Client: The target is a mannose-1-phosphate guanylyltransferase from the Terrabacteria group, possibly just one domain of it.

Target sequence: MQTAQTNLVQPSPGQTSAPEAAPFVPVILAGGSGERFWPLSRRHRPKQFLTLDDSGRSLLQATSDRLVELCGDLEGLMVVTGNDYRSQVLEQLPDMPLENLLVEPAARDTAPAVLYAALRIGRTQPDAVMGVFPADHRITDTQTFSRVVRQAIALASSSGRLVTIGITPTFPATGYGYIQRGESMGDGEEFTAYAVTRFTEKPDSETAQGFLADGGYAWNSGMFIWKVSAILDAFREHQPEMYGQLSNAMNADAQGLTHRALRETFPTLPKISIDYAILEKSDAVSVIPAEFGWDDLGDWNALERLLKGEGENVAVGRHVGLDTGGAILYTTNGDDLIATIGLDDVVVVRANEVTLVVRKDRTQDIKRVVQQLKEHPDLERFA

Starting minibinder: MEERMKEAIRQFARNNPLGLDGESQDIDGFTVQFMAEQDAFYVKDNATGRYYSFEFEDIPELR

Predicted complex (target, then binder):
């Protein structure tokens, strides 16, 4: 009797796909070490591992939740992270197979991370479409997000183009990259795809206002969808030395008992973003602009955008205010209270042993305070 | 606890004389596995579900 238990041996009914139904492999880039939400974030617990809202899920976990809807299960999801964060990823994603965790021996920005993932996927799934997603962004309209990504997958698969997801701008941000749309690719889909004319990093206020008035621009979300073969071809064309170095190291390591080639080679690679290394050089880039409640959570002011209610202040935890407006109040300990009297436009954060008080227009200077802590042996532990 | 985990890794290595790459093993309340591409051992504390990682160089008796 051949019960072979089809449920146990047949993990993917209908996986016998037509040639155009390639598997989708989402890759989360979780290698950031930023201190943008200090003192809530710390050197050893960066933003992607934090829970910033009432969901009880970290940014990494929320990103994983959205992507599992697209790839079916955690076995189809990959994460790229640094040595120091291995255990945190596995603790937050305990059902992800250990082999789906890709560990960068050194931080080299996004291009080497993307190449590493693409080479790994291409080894066993050369026909796959991969997606690249930051671990530390917030998306509130997950159903629209899924529809946009599915359309990007279809476009990448049918056209072989490098597809970016753009965000419809709602204010003249100066901290984001902008993508100038070119000609419409006009395929009658729910979201219009465009050729990309140009990328512009972090424009000044006048330029950003001009971009919004023009209407032909999207924010660069840092999300990309492409065939593995297409991105590998792009690396061979535009970054041939990096491609050769990393490919050779990974091939050498695939054959041994203990492996050192990746660990020795990765720190020698250039520190370069995927945007600069590939997307700004390629003539085969498309953008699909959309809106799904995206925020890159760049500083404490982002919390106000995400948690804005009807009151003048945004509070996580207990707050009592007198003559207080425009404030962001945050505590990590449910037993703590922040009281304010006569303060406007401040951020007050109490994270265990550290209290930060900063004007909302000075939040970019927090990194300078963190640097001072690192320079004092008695205070270094607070960074 | 850290020394217990390192001892579990040493036992894992003794149990796998032909190569460390491969299947995990349960040893002394831990699940131990070597990930060759990372050149690292992973140890899961089965009571808590918590993961720890050790590089090959952290355990000199294995070199």
């Amino acid at each position: 009797m051949q019960t072979a238990q089809t449920n146990l041996v047949q993990p993917s009914p209908g996986q016998t796909s037509a040639p155009e139904a390639a598997p989708f492999v989402p890759v989360i880039l979780a290698g950031g070490s930023g201190e943008r939400f200090w003192p809530l974030s710390r050197r050893h617990r960066p933003k992607q591992f934090l829970t910033l809202d009432d969901s009880g899920r970290s940014l990494l976990q929320a990103t994983s939740d959205r992507l599992v809807e697209l790839c079916g299960d955690l076995e189809g999801l990959m994460v790229v992270t640094g040595n120091d964060y291995r255990s945190q990823v596995l603790e937050q994603l305990p059902d992800m197979p250990l082999e789906n965790l890709l560990v960068e021996p050194a931080a080299r920005d996004t291009a080497p991370a993307v190449l590493y993932a693409a080479l790994r996927i291409g080894r066993t799934q050369p026909d796959a479409v991969m997606g690249v997603f930051p671990a530390d962004h917030r998306i509130t309209d997950t159903q629209t997000f899924s529809r946009v990504v599915r359309q990007a997958i279809a476009l990448a698969s049918s056209s072989g183009r490098l597809v970016t997801i753009g965000i419809t701008p709602t204010f003249p941000a100066t901290g984001y990259g902008y993508i100038q749309r070119g000609e419409s690719m006009g395929d009658g889909e729910e979201f219009t795809a465009y050729a990309v004319t140009r990328f512009t990093e972090k424009p000044d206020s006048e330029t950003a206002q001009g971009f919004l008035a023009d209407g032909g621009y999207a924010w660069n979300s840092g999300m990309f969808i492409w065939k593995v073969s297409a991105i590998l071809d792009a690396f061979r064309e535009h970054q041939p030395e990096m491609y050769g170095q990393l490919s050779n190291a990974m091939n050498a390591d695939a054959q041994g008992l203990t492996h050192r080639a990746l660990r020795e080679t990765f720190p020698t690679l250039p520190k370069i973003s995927i945007d600069y290394a590939i997307l700004e050089k390629s003539d085969a880039v498309s953008v699909i602009p959309a809106e799904f409640g995206w925020d890159d959570l760049g500083d404490w002011n982002a919390l106000e955008r995400l948690l804005k209610g009807e009151g003048e202040n945004v509070a996580v935890g207990r707050h009592v205010g007198l003559d207080t407006g425009g404030a962001i109040l945050y505590t990590t300990n449910g037993d703590d209270l922040i009281a304010t009297i006569g303060l406007d436009d401040v951020v007050v954060v109490r994270a265990n042993e550290v209290t930060l008080v900063v004007r909302k227009d000075r939040t970019q200077d927090i990194k300078r305070v963190v640097q001072q802590l690192k320079e004092h042996p008695d205070l270094e532990r607070f960074a | 606890m850290e020394e217990r985990m390192k001892e579990a890794i040493r036992q894992f290595a003794r149990n796998n004389p032909l190569g460390l790459d491969g299947e995990s093993q349960d040893i002394d309340g831990f699940t131990v596995q070597f990930m060759a591409e990372q050149d690292a051992f992973y140890v899961k504390d089965n009571a808590t579900g918590r993961y720890y990682s050790f590089e090959f160089e952290d355990i000199p008796e294995l070199r």

Where does the binder sit?

Consultant: Its strands cover the target's hydrophobic L90 and L98, while its acidic side chains meet the target's R86, R120, R260 and R263. All structures and outcomes here are predicted, not measured.

Client: Each variant is built on, and compared with, the best design so far, the template. What about F to T at position 34 with E to N at position 37?

Consultant: That is a poorer predicted binder, so the template stays. Binder E37 hydrogen-bonds to target Y116 and forms a salt bridge with R120, whereas binder F34 has no steady contact. The variant cannot be placed reliably. Losing the charge may matter, but so may altering the strand.

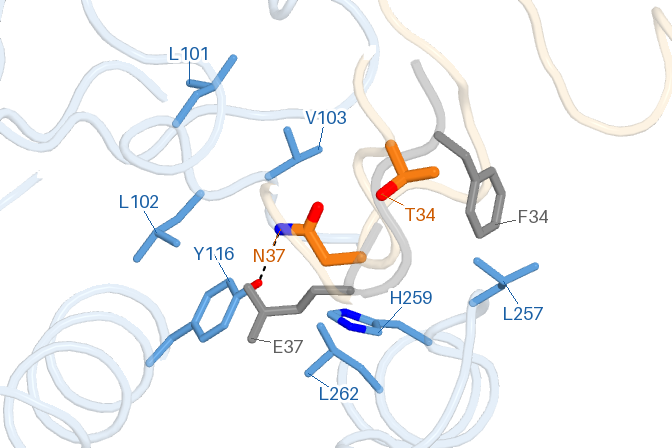
E to N at position 37 and F to T at position 34 near target V103, Y116 and L262, with old side chains gray, new ones orange and target residues blue. Each close-up shows one of several predicted models, with close polar atoms joined by dashes; the text counts only contacts that most of the models share.

Client: And L to V at position 20 with S to H at position 53?

Consultant: The pair is predicted to be tolerated, without benefit, and is not kept. Position 20 stays off the interface. Histidine rests against target R86, which serine only grazes, yet the outcome hardly shifts.

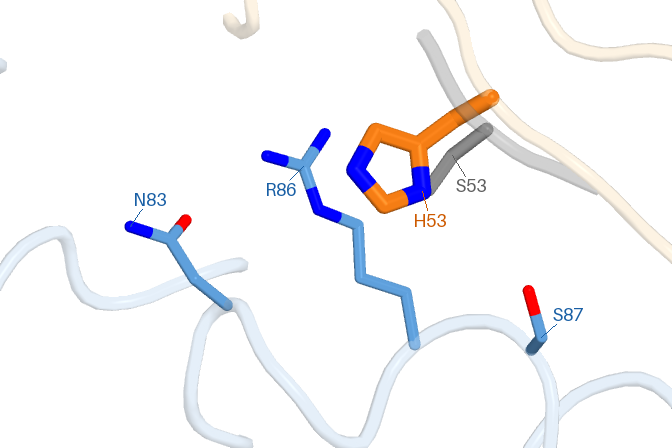
S to H at position 53 beside target N83, R86 and S87.

Client: What of D to R at position 21, E to K at position 37 and Y to Q at position 52?

Consultant: This variant is predicted to bind far more weakly and is dropped. No dependable complex emerges. Binder D21 and Y52 have little or no target contact, so a plausible cause is lysine repelling target R120, which glutamate attracts, though that mutation is not isolated.

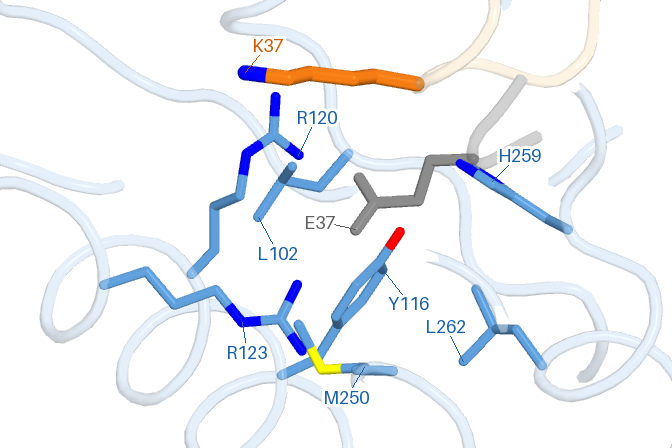
E to K at position 37 near target Y116 and R120.

Client: G to L at position 19?

Consultant: Predicted binding is essentially unchanged, and the template keeps glycine. Neither residue in this binder loop touches the target consistently.

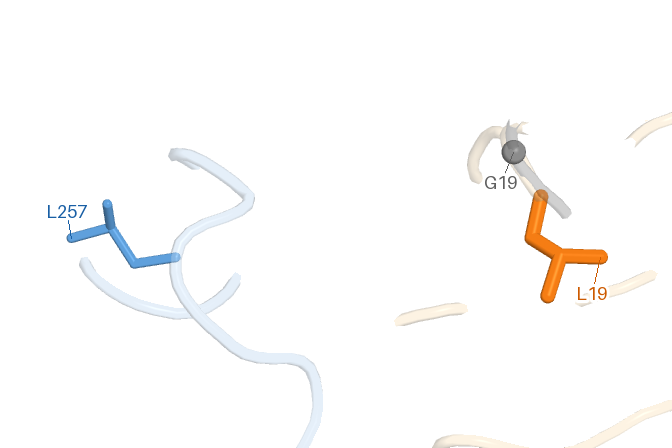
G to L at position 19, with target L257.

Client: How about Q to T at position 33 with Y to R at position 51?

Consultant: That is a better predicted binder and becomes the template. Position 33 lies against target L98 either way. Binder Y51 touches target L90 and hydrogen-bonds through its backbone to S87; arginine instead bonds to the target's loop backbone at L93, P94 and M96. Its long reach and hydrogen-bond donors suit exposed carbonyls, which may outweigh the salt bridges lost elsewhere, to target E91 and R263. Threonine could also contribute.

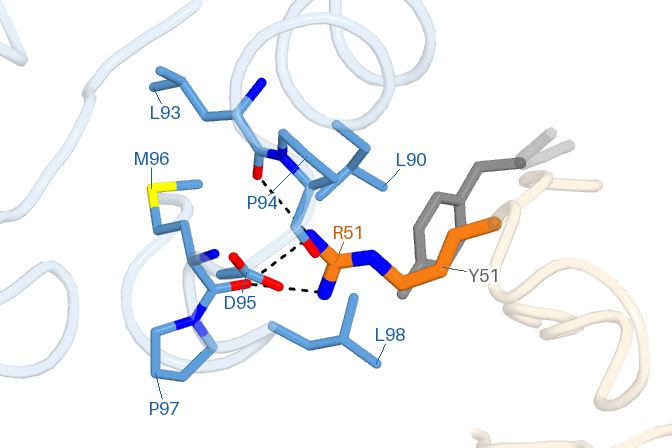
Y to R at position 51 beside target L93, P94 and M96.

Client: A to Y at position 40?

Consultant: It is predicted to be severely damaging, so alanine stays. This small strand residue only brushes target R86, and with tyrosine the binder finds no convincing placement. There is probably no room for a ring.

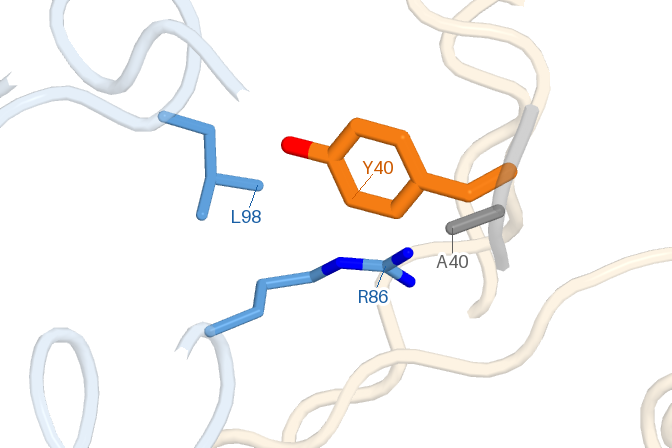
A to Y at position 40 near target R86 and L98.

Client: Q to Y at position 38?

Consultant: The result is a much poorer predicted binder, which is set aside. From a binder loop, Q38 hydrogen-bonds to the target backbone at L98 and L101 and leans on V103. Tyrosine leaves the binding mode uncertain, perhaps because its ring cannot reproduce the amide's fit.

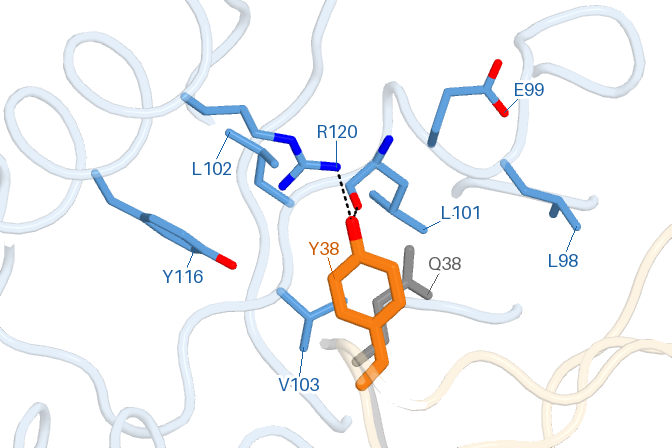
Q to Y at position 38 near target L98, L101 and V103.

Client: A to N at position 36?

Consultant: It is predicted to bind more weakly, so the template stands. Both residues touch target H259, and asparagine adds a hydrogen bond to the backbone of target D253. The contacts do not explain the decline.

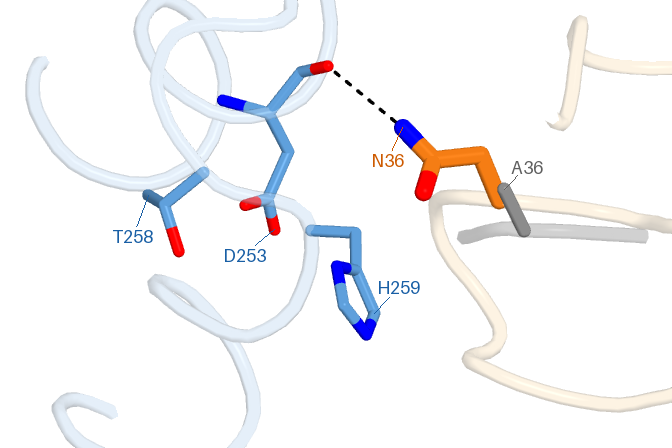
A to N at position 36 beside target D253 and H259.

Client: L to V at position 18 with Q to L at position 38?

Consultant: Together they are predicted to be highly damaging, and neither is kept. The variant has no trustworthy docked structure. Binder L18 makes no lasting contact, so suspicion falls on position 38, where leucine's side chain cannot hydrogen-bond to the target backbone.

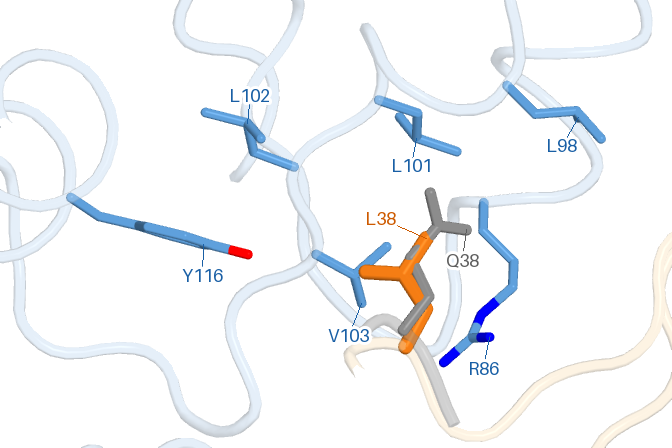
Q to L at position 38, laid onto the earlier design's pose, near target L98, L101 and V103.

Client: E to D at position 55 with F to R at position 56?

Consultant: This pair is predicted to be advantageous, and both enter the template. Binder E55 hydrogen-bonds to target N83, while the shorter aspartate forms a salt bridge with target R86, possibly placing the charge better. Position 56 has no steady contact before or after, but an indirect effect remains possible.

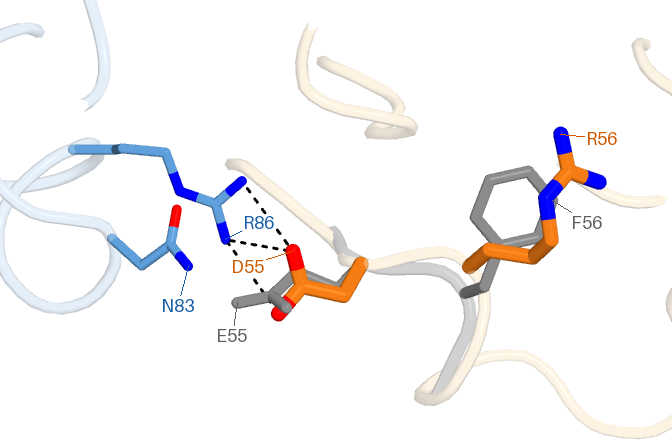
E to D at position 55 and F to R at position 56, with target N83 and R86.

Client: What about A to L at position 36, R to Y at position 51 and S to N at position 53?

Consultant: They give a poorer predicted binder, leaving the template as it is. Leucine still touches target H259, and asparagine adds hydrogen bonds to target R86 and S87. Tyrosine contacts the target helix at S87, L90 and E91 but gives up arginine's bonds to the loop backbone, which is the likeliest cost.

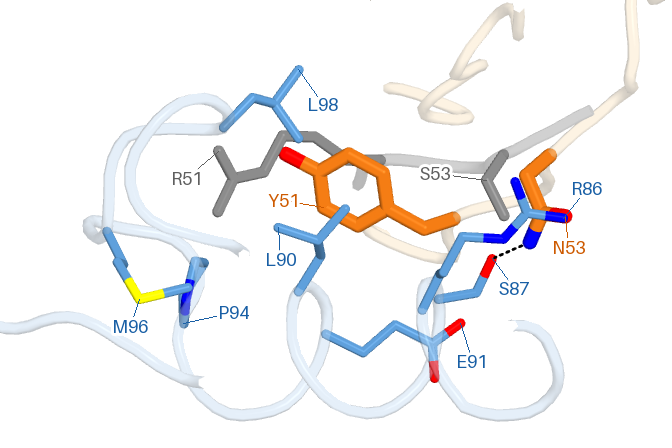
R to Y at position 51 and S to N at position 53 near target R86, S87, L90 and P94.

Client: Q to R at position 11, L to R at position 20 and S to A at position 53?

Consultant: The variant is predicted to bind more tightly, and all three carry forward. Neither arginine engages the target steadily, and alanine sits against target R86 as serine does, so the contacts offer no clear reason.

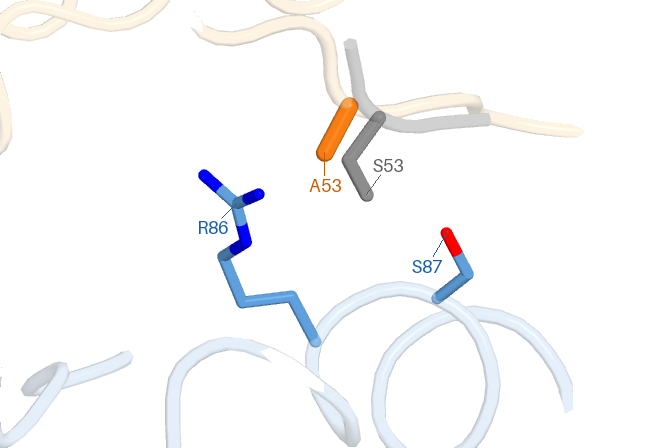
S to A at position 53 beside target R86 and S87.

Client: A to P at position 53?

Consultant: Proline is predicted to be advantageous and joins the template. It keeps alanine's contact with target R86 and adds S87. Its ring may fit this helix surface more snugly, or stiffen the binder's backbone.

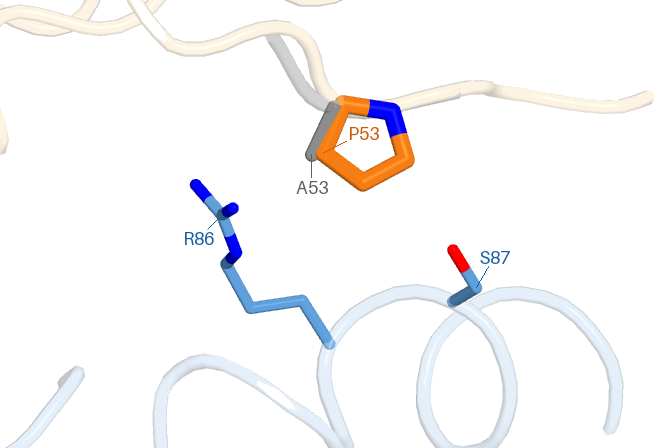
A to P at position 53 beside target R86 and S87.

Client: Q to F at position 38?

Consultant: That is predicted to bind much more weakly, so glutamine remains. In this template Q38's only steady contact is target V103, which phenylalanine also touches. However, neighbouring binder E37 stops packing against target Y116, suggesting that the ring disturbs the binder loop. A salt bridge regained between binder R50 and target E91 apparently cannot compensate.

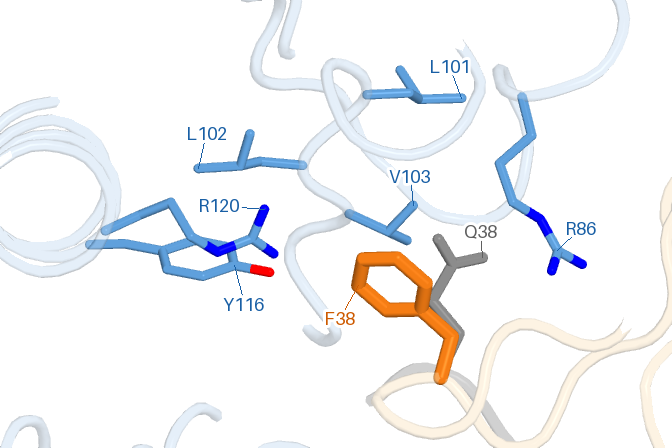
Q to F at position 38 near target V103, Y116 and R120.

Client: Which design is best overall?

Consultant: The template carrying R11, R20, T33, R51, P53, D55 and R56. It is a far better predicted binder than the start, with a confidently modelled interface.

Final sequence: MEERMKEAIRRFARNNPLGRDGESQDIDGFTVTFMAEQDAFYVKDNATGRRYPFDREDIPELR

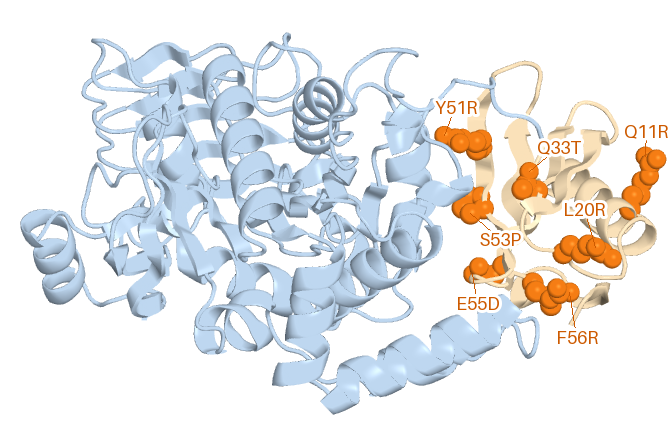
The final complex, with the target pale blue, the binder pale orange and side chains that differ from the start as orange spheres.

Client: So what does this target want from a binder?

Consultant: The predictions favor covering target L90 and L98 with binder T33, M35, Y42 and R51, the arginine also bonding to the target's loop backbone. They favor acids facing target arginines: binder E37 at R120, D55 at R86, and D39 and E57 at R263. They also prefer glutamine at binder position 38, proline at 53 and small alanines at 36 and 40. They argue against aromatic or hydrophobic replacements at 38 and a bulky ring at 40. Less certainly, because other mutations come along, they disfavor losing the negative charge at 37 or the arginine at 51.